The target was a bacterial nicotinamide-nucleotide amidase.

Target sequence: MNHIVALSQQVGQQLLAAQQMMTSAESCTGGGVAFAITDTAGSSAWFDRAFVTYSNQAKQEMLGVRSQTLLEYGAVSEPVVVEMVHGALLHSQATIGVAISGIAGPSGATDDKPVGTVCFAWASNQGWQRVETVYFQGDRASVREQAIIHALQIISDHLSSTI

Starting nanobody binder, numbered sequentially: QVKLEESGGGLVQAGRSLRLSCAASEHLDDLIFLGWFRQAPGKERESVAVIFGPLGYISYADSVKGRFTISRDNAKKTLYLQMNSLKPEDTAVYYCAALLYSSRLEISWGQGTQVTVSS

Predicted starting complex, target first:
């Protein structure tokens, strides 16, 4: 059992115990968070849906991300992932969510956003919000894997701190 | 940081109505979201009604759909919650919340207003 599978089982148990329902809004991870969290049987008890918003148009249409926010900050930015996570909560039955947008590589870097730049936002319907940018090392597969782990780890940490 | 001040709470009999107001210190334009949350005694705070995005999408908690209506008056910088057909389980402290880009992407909270629904 690899690290992601073990972490997903732990998060699933914590979500169930907390009576929370999870959603994800994914760009660079391509649905990898949803795939990981649903690996454990019975996951319909703690996972509602994912929004794989790989294009700017999908972010706008599926999650209500503003075109102005995408224009001003770019898709890989904290303002965009904040809009994505709140959009995911709005358009689902979930009570807690994570949004991810990043540059997994090998191309896509800009002057101020190197390959490995990944923006995250977490939020809940209880008023929790966390926003951060992480700079991961490694190739495309490694950046995506680390992003999936980080997304789930922060949910686990939050659920542990609120019992 | 936007300052938010709730008013309009009180003691009310079940089946009656209340209207909550939230006065904001800033214009409500360009908000990521604006909404009402509540916290009942011994429970976690929960979302009640939220206005989100440039098209003003509105979401309600299932427990209040059809009974509560969120609205805003941008000229008065005021958010409203019309609460009809109140039930004892609606008893809670109600908080106004706003998320601005200029607030370092942190949610601003009001002080809360108590709503108590007697049977």
């Amino acid at each position: 059992m690899n690290h992601i599978v073990a972490l997903s089982q732990q998060v699933g148990q914590q979500l169930l115990a907390a009576q929370q329902m999870m959603t994800s809004a994914e760009s660079c991870t391509g649905g990898g968070v949803a795939f990981a969290i649903t690996d454990t049987a019975g996951s319909s008890a703690w996972f509602d849906r994912a929004f794989v918003t790989y294009s700017n148009q999908a972010k706008q249409e599926m999650l209500g991300v503003r075109s102005q926010t995408l224009l001003e900050y770019g898709a890989v930015s904290e303002p965009v992932v904040v809009e994505m996570v709140h959009g995911a909560l709005l358009h689902s039955q979930a009570t807690i969510g994570v949004a991810i947008s990043g540059i997994a590589g090998p191309s896509g870097a800009t002057d101020d956003k190197p390959v490995g730049t990944v923006c995250f936002a977490w939020a809940s319907n209880q008023g929790w919000q966390r926003v951060e940018t992480v700079y991961f090392q490694g190739d495309r597969a490694s950046v995506r894997e680390q992003a999936i782990i980080h997304a789930l780890q922060i949910i686990s940490d939050h659920l542990s701190s609120t019992i | 940081q936007v300052k938010l001040e709730e008013s309009g709470g009180g003691l009310v009999q079940a089946g009656r109505s209340l209207r909550l107001s939230c006065a904001a210190s800033e214009h409500l334009d360009d908000l990521i979201f604006l909404g009402w949350f509540r916290q009942a005694p011994g429970k976690e705070r929960e979302s009640v009604a939220v206005i989100f995005g440039p098209l003003g999408y509105i979401s309600y908690a299932d427990s209040v759909k059809g009974r509560f209506t969120i609205s805003r008056d941008n000229a008065k910088k005021t958010l409203y919650l019309q609460m009809n057909s109140l039930k004892p389980e609606d008893t809670a402290v109600y908080y106004c919340a706003a998320l601005l880009y200029s607030s370092r992407l942190e949610i601003s909270w009001g002080q809360g207003t108590q709503v108590t629904v007697s049977s």

All structures and outcomes here were computed, and none was measured.

## Round 1: p.Ser59Pro

Ser59, in the binder's CDR2, only grazed target Leu90. With proline there, predicted affinity was lower than for the starting design, which remained the reference. The variant could not be placed confidently; proline may have distorted the local backbone.

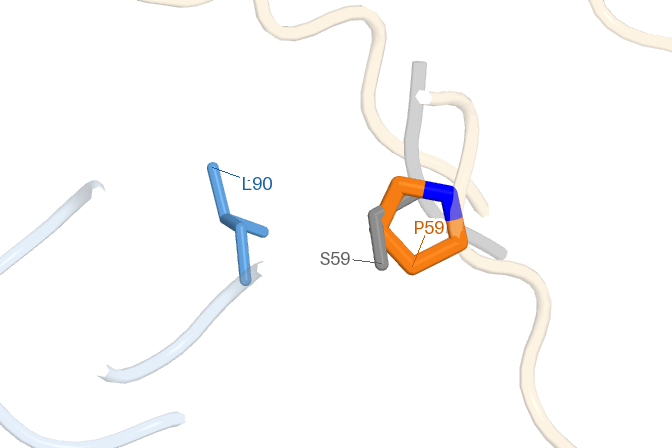
p.Ser59Pro beside target Leu90, with the old side chain gray, the new one orange and target residues blue. Only one of the repeated predictions is pictured each time, with dashes for its possible hydrogen bonds; a bond that most other predictions lack is treated as absent in the text.

## Round 2: p.Leu105Asn

Leu105 in CDR3 lay against target Glu78, Pro79 and Val82, with a backbone hydrogen bond to Gln129. The calculation disfavored the swap. No reliable pose emerged, perhaps because short, polar asparagine covered this partly nonpolar patch poorly.

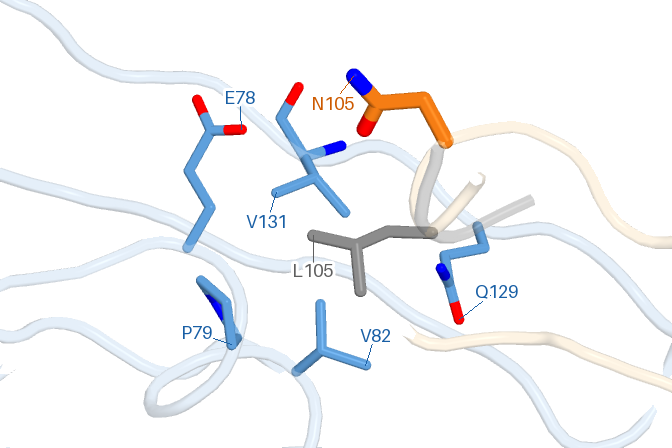
p.Leu105Asn with target Glu78, Pro79, Val82 and Gln129.

## Round 3: p.Tyr57Arg

Tyr57 in CDR2 rested on target Leu90 and His91. Predicted binding improved, and the variant became the reference. Arginine kept both contacts and added a hydrogen bond to His91, the likely source of the gain: its long stem can pack while its tip donates hydrogen bonds. Binder Phe37 also came against target Gln126 and Gly127.

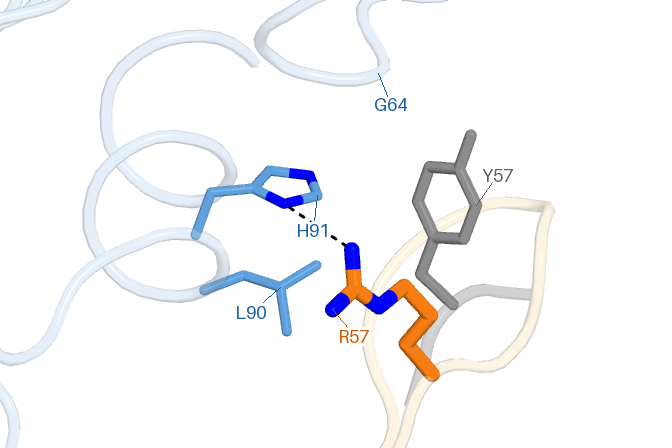
p.Tyr57Arg with target Gly64, Leu90 and His91.

## Round 4: p.Tyr101Ile/p.Leu105Phe

In CDR3, Tyr101 touched target Arg66 and Glu83, while Leu105 covered the patch around target Pro79. The pair brought a large predicted loss. The binder's placement became uncertain, and neither swap could be blamed individually.

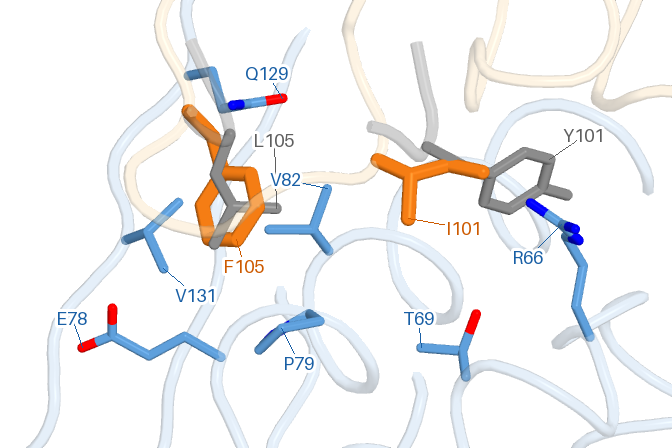
p.Tyr101Ile/p.Leu105Phe with target Arg66, Glu78, Pro79 and Val82.

## Round 5: p.Tyr101Glu

This swap put an acid in place of the ring lying against target Arg66 and Glu83. Predicted affinity was far lower. With no dependable pose, lost ring packing and repulsion from Glu83 were only plausible explanations.

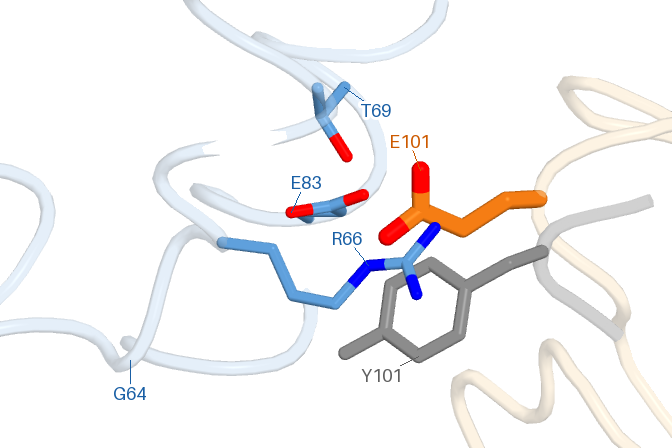
p.Tyr101Glu overlaid on the reference pose, with target Arg66 and Glu83.

## Round 6: p.Ile32Thr

Ile32 in CDR1 leaned on Glu83 and His86 of a target helix. Threonine was strongly disfavored by the calculation. The complex was poorly defined; a smaller, more polar side chain probably offered the helix too little packing surface.

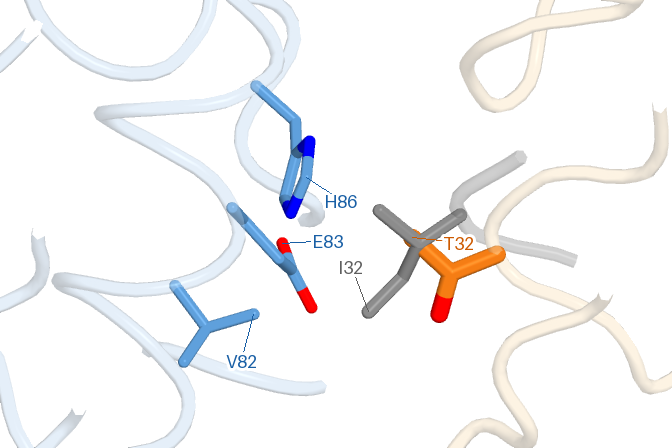
p.Ile32Thr overlaid on the reference pose, with target Val82, Glu83 and His86.

## Round 7: p.Phe52Leu

Phe52 in CDR2 sat against target Leu90. Predicted binding was greatly reduced by the swap. No convincing pose remained. Since leucine is also hydrophobic, the ring's size or flat shape seemed to matter.

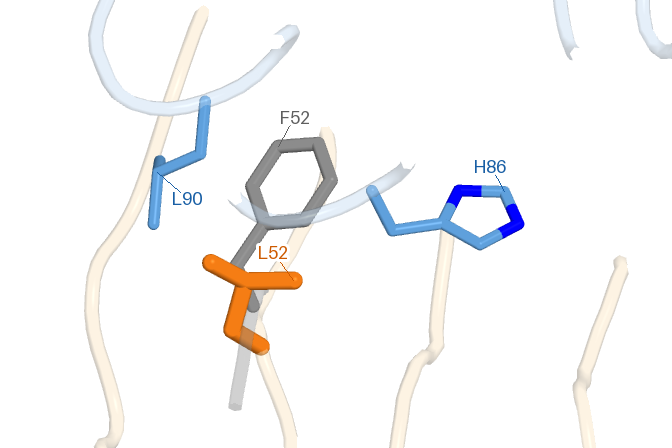
p.Phe52Leu overlaid on the reference pose, with target His86 and Leu90.

## Round 8: p.Leu99Ser

Leu99 in CDR3 made only glancing contact with target Val82, His86 and Gln129. Serine produced a large predicted loss and left the pose uncertain. Such light contacts did not explain the result, although leucine may have supported the loop's shape.

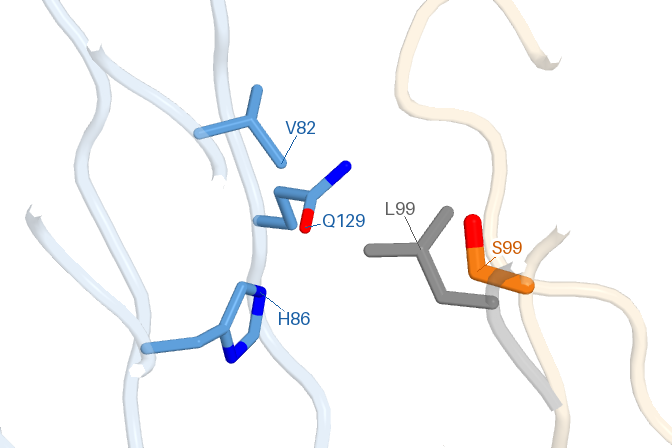
p.Leu99Ser overlaid on the reference pose, with target Val82, His86 and Gln129.

## Round 9: p.Tyr101Trp

A larger aromatic replaced the tyrosine touching target Arg66 and Glu83. The calculation strongly disfavored it. The variant had no trustworthy placement, suggesting that the site suited tyrosine's particular shape or hydroxyl, and that aromatic character alone was insufficient.

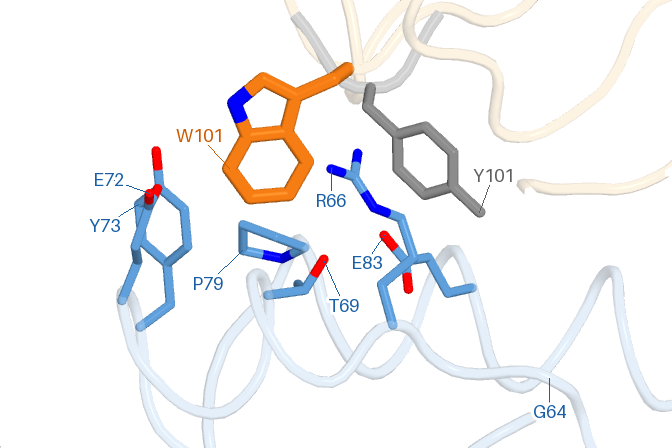
p.Tyr101Trp with target Arg66, Thr69 and Glu83.

## Round 10: p.Asp30Glu/p.Leu105Lys

Asp30 in CDR1 formed a salt bridge with target Arg66, and Leu105 contacted target Glu78, Pro79, Val82 and Gln129. Predicted binding was essentially unchanged, so neither swap was kept.

Glu30 preserved the bridge, while Lys105 exchanged leucine's contacts for a salt bridge to Glu78. Binder Arg104 moved onto target Pro79 and Val82, and binder Leu99 onto His86. Packing was lost between binder Ile32 and target Glu83, and between binder Ser47 and target Asn125. These changes may have roughly cancelled.

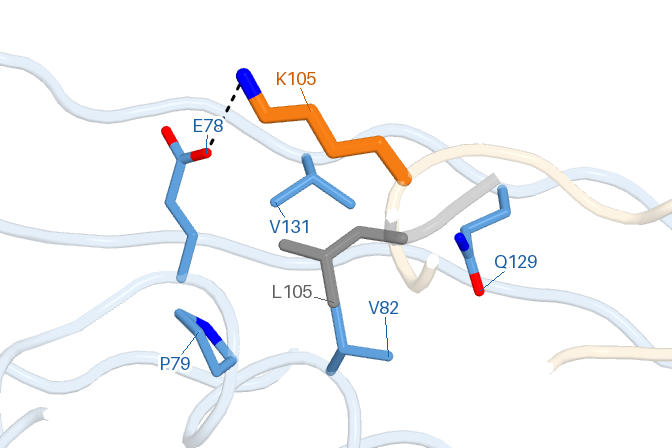
p.Leu105Lys with target Glu78, Pro79 and Val82.

## Round 11: p.Phe33Asp

Phe33 in CDR1 pressed against target His86. With aspartate, predicted affinity was much lower. No clear binding arrangement emerged; a small charged group probably could not replace the ring's broad contact with histidine.

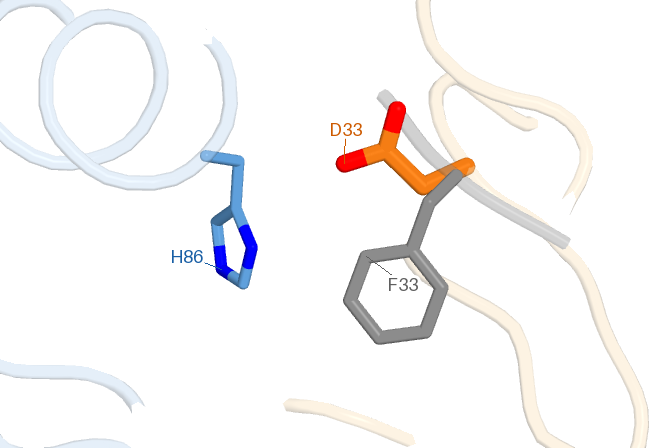
p.Phe33Asp overlaid on the reference pose, with target His86.

## Round 12: p.Leu55Gly/p.Leu105Tyr

Leu55 in CDR2 had no lasting target contact, whereas Leu105 lay on target Glu78, Pro79 and Val82. The result was a large predicted gain, and both swaps entered the reference.

Tyr105 packed against Pro79, Val82 and Glu83, kept the backbone hydrogen bond to target Gln129 and added a hydrogen bond to Glu83. Binder Leu99 settled against target His86. A ring with a polar tip plausibly suited this mixed nonpolar and acidic surface. Gly55 made no steady contact but may have altered its loop, so the credit belonged to the pair.

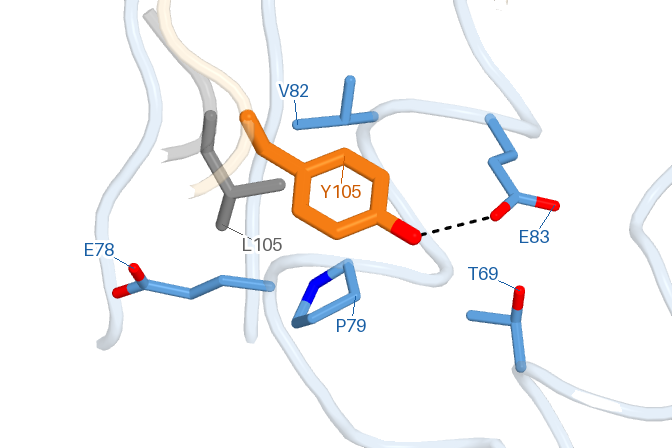
p.Leu105Tyr with target Pro79, Val82 and Glu83.

## Round 13: p.Tyr101Lys/p.Tyr105Phe

Tyr101 touched target Arg66 and Glu83, and Tyr105 hydrogen-bonded to Glu83 while resting on the same helix. Predicted binding was sharply reduced. The pose was unresolved. Lysine near Arg66, the missing hydroxyl at binder position 105, or both could have been responsible.

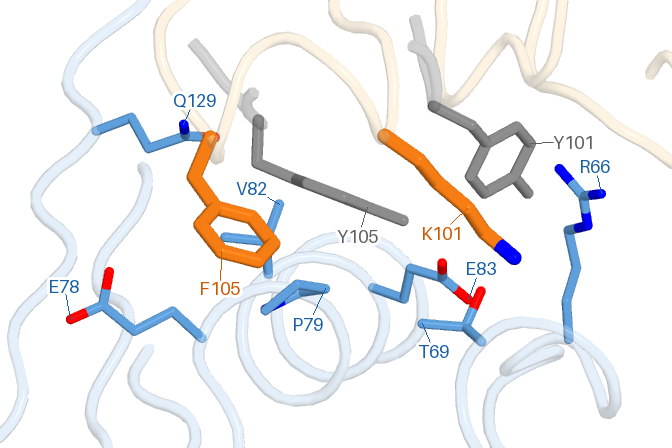
p.Tyr101Lys/p.Tyr105Phe overlaid on the reference pose, with target Arg66, Pro79, Val82 and Glu83.

## Round 14: p.Ile107Leu

Ile107 in CDR3 contacted Gln129 on a target strand. Its isomer leucine caused a large predicted loss, with no reliable pose. The contact alone did not explain this; isoleucine's branching near the backbone may have helped hold an extended conformation.

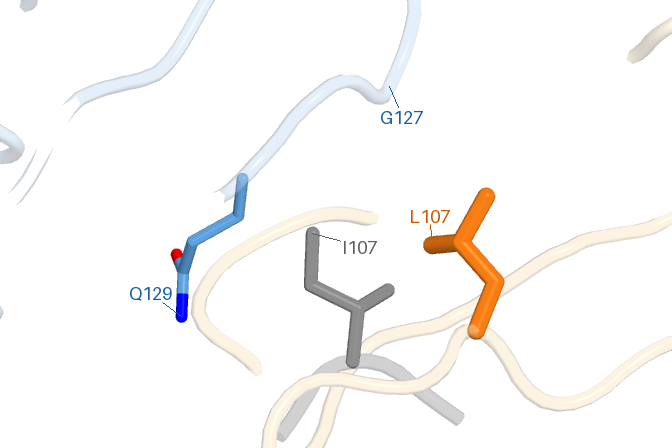
p.Ile107Leu with target Gly127 and Gln129.

## Round 15: p.Arg104Tyr

In the reference, Arg104 of CDR3 had no persistent partner on the target. The calculation favored tyrosine, and the swap was carried forward.

Tyr104 covered target Glu78, Pro79 and Val82 and made a backbone hydrogen bond to Gln129. Binder Tyr105 left Pro79, and binder Ile107 shifted from Gln129 to Gly127. The gain probably came from putting a ring on the helical patch from a previously idle position.

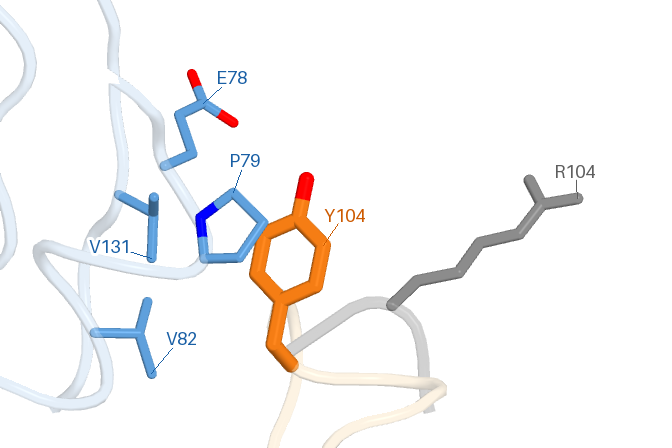
p.Arg104Tyr with target Glu78, Pro79, Val82 and Val131.

## Round 16: p.Pro54Ala/p.Tyr101Arg

Pro54 in CDR2 brushed target Gly64, and Tyr101 lay against target Arg66 and Glu83. Predicted affinity was far lower for the pair.

Ala54 packed against Gly64. Arg101 formed salt bridges with target Glu72 and Glu83 and a hydrogen bond to Thr69, but sat close to the positively charged Arg66. Binder Ile107 also lost target Gly127. Repulsion and lost ring packing may have outweighed the new bonds, though removing proline could also have contributed.

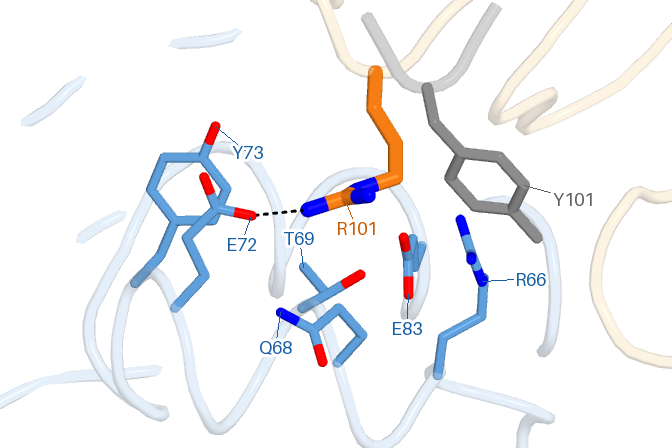
p.Tyr101Arg with target Arg66, Thr69, Glu72 and Glu83.

## Final design

The best design came from round 15 and carried p.Leu55Gly/p.Tyr57Arg/p.Arg104Tyr/p.Leu105Tyr. Its predicted affinity was far higher than the starting design's, and its interface was modelled with confidence.

Final sequence: QVKLEESGGGLVQAGRSLRLSCAASEHLDDLIFLGWFRQAPGKERESVAVIFGPGGRISYADSVKGRFTISRDNAKKTLYLQMNSLKPEDTAVYYCAALLYSSYYEISWGQGTQVTVSS

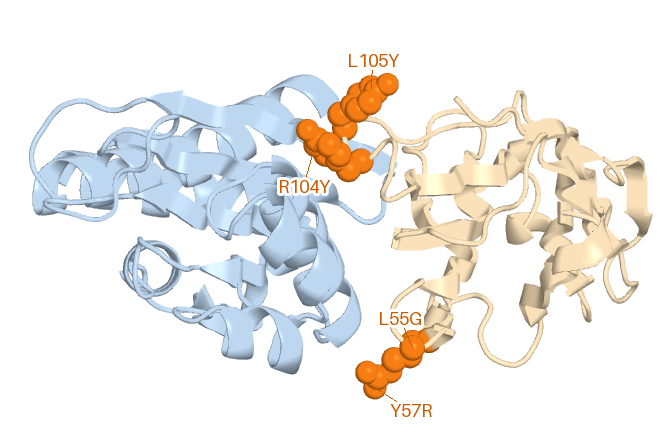
The final complex, with the target pale blue, the binder pale orange and side chains that differ from the start as orange spheres.

## What the predictions favored

The predictions favored aromatic and hydrophobic coverage of the target's helical surface from Glu78 to His91. Binder Tyr104 covered Glu78, Pro79 and Val82; binder Ile32, Phe33 and Leu99 gathered at His86; and binder Phe52 met Leu90. Binder Arg57 combined packing on Leu90 with a hydrogen bond to His91. Tyr105 was favored together with Gly55, although it was not among the final model's main contacts.

Beside the helix, binder Tyr101 lay on target Arg66 and Glu83, and an acid at binder position 30 paired with Arg66. The target's Asn125 to Gly127 segment met the binder's Ile107 and framework residues Phe37, Glu44, Arg45, Ser47 and Trp109; those framework positions were never varied.

In the binder, the calculation argued against small polar side chains at positions 32, 33, 99 and 105, proline at 59, and even conservative swaps to leucine at 52 and 107. Every variant lacking Tyr101 was strongly disfavored, though only glutamate and tryptophan were tested there alone.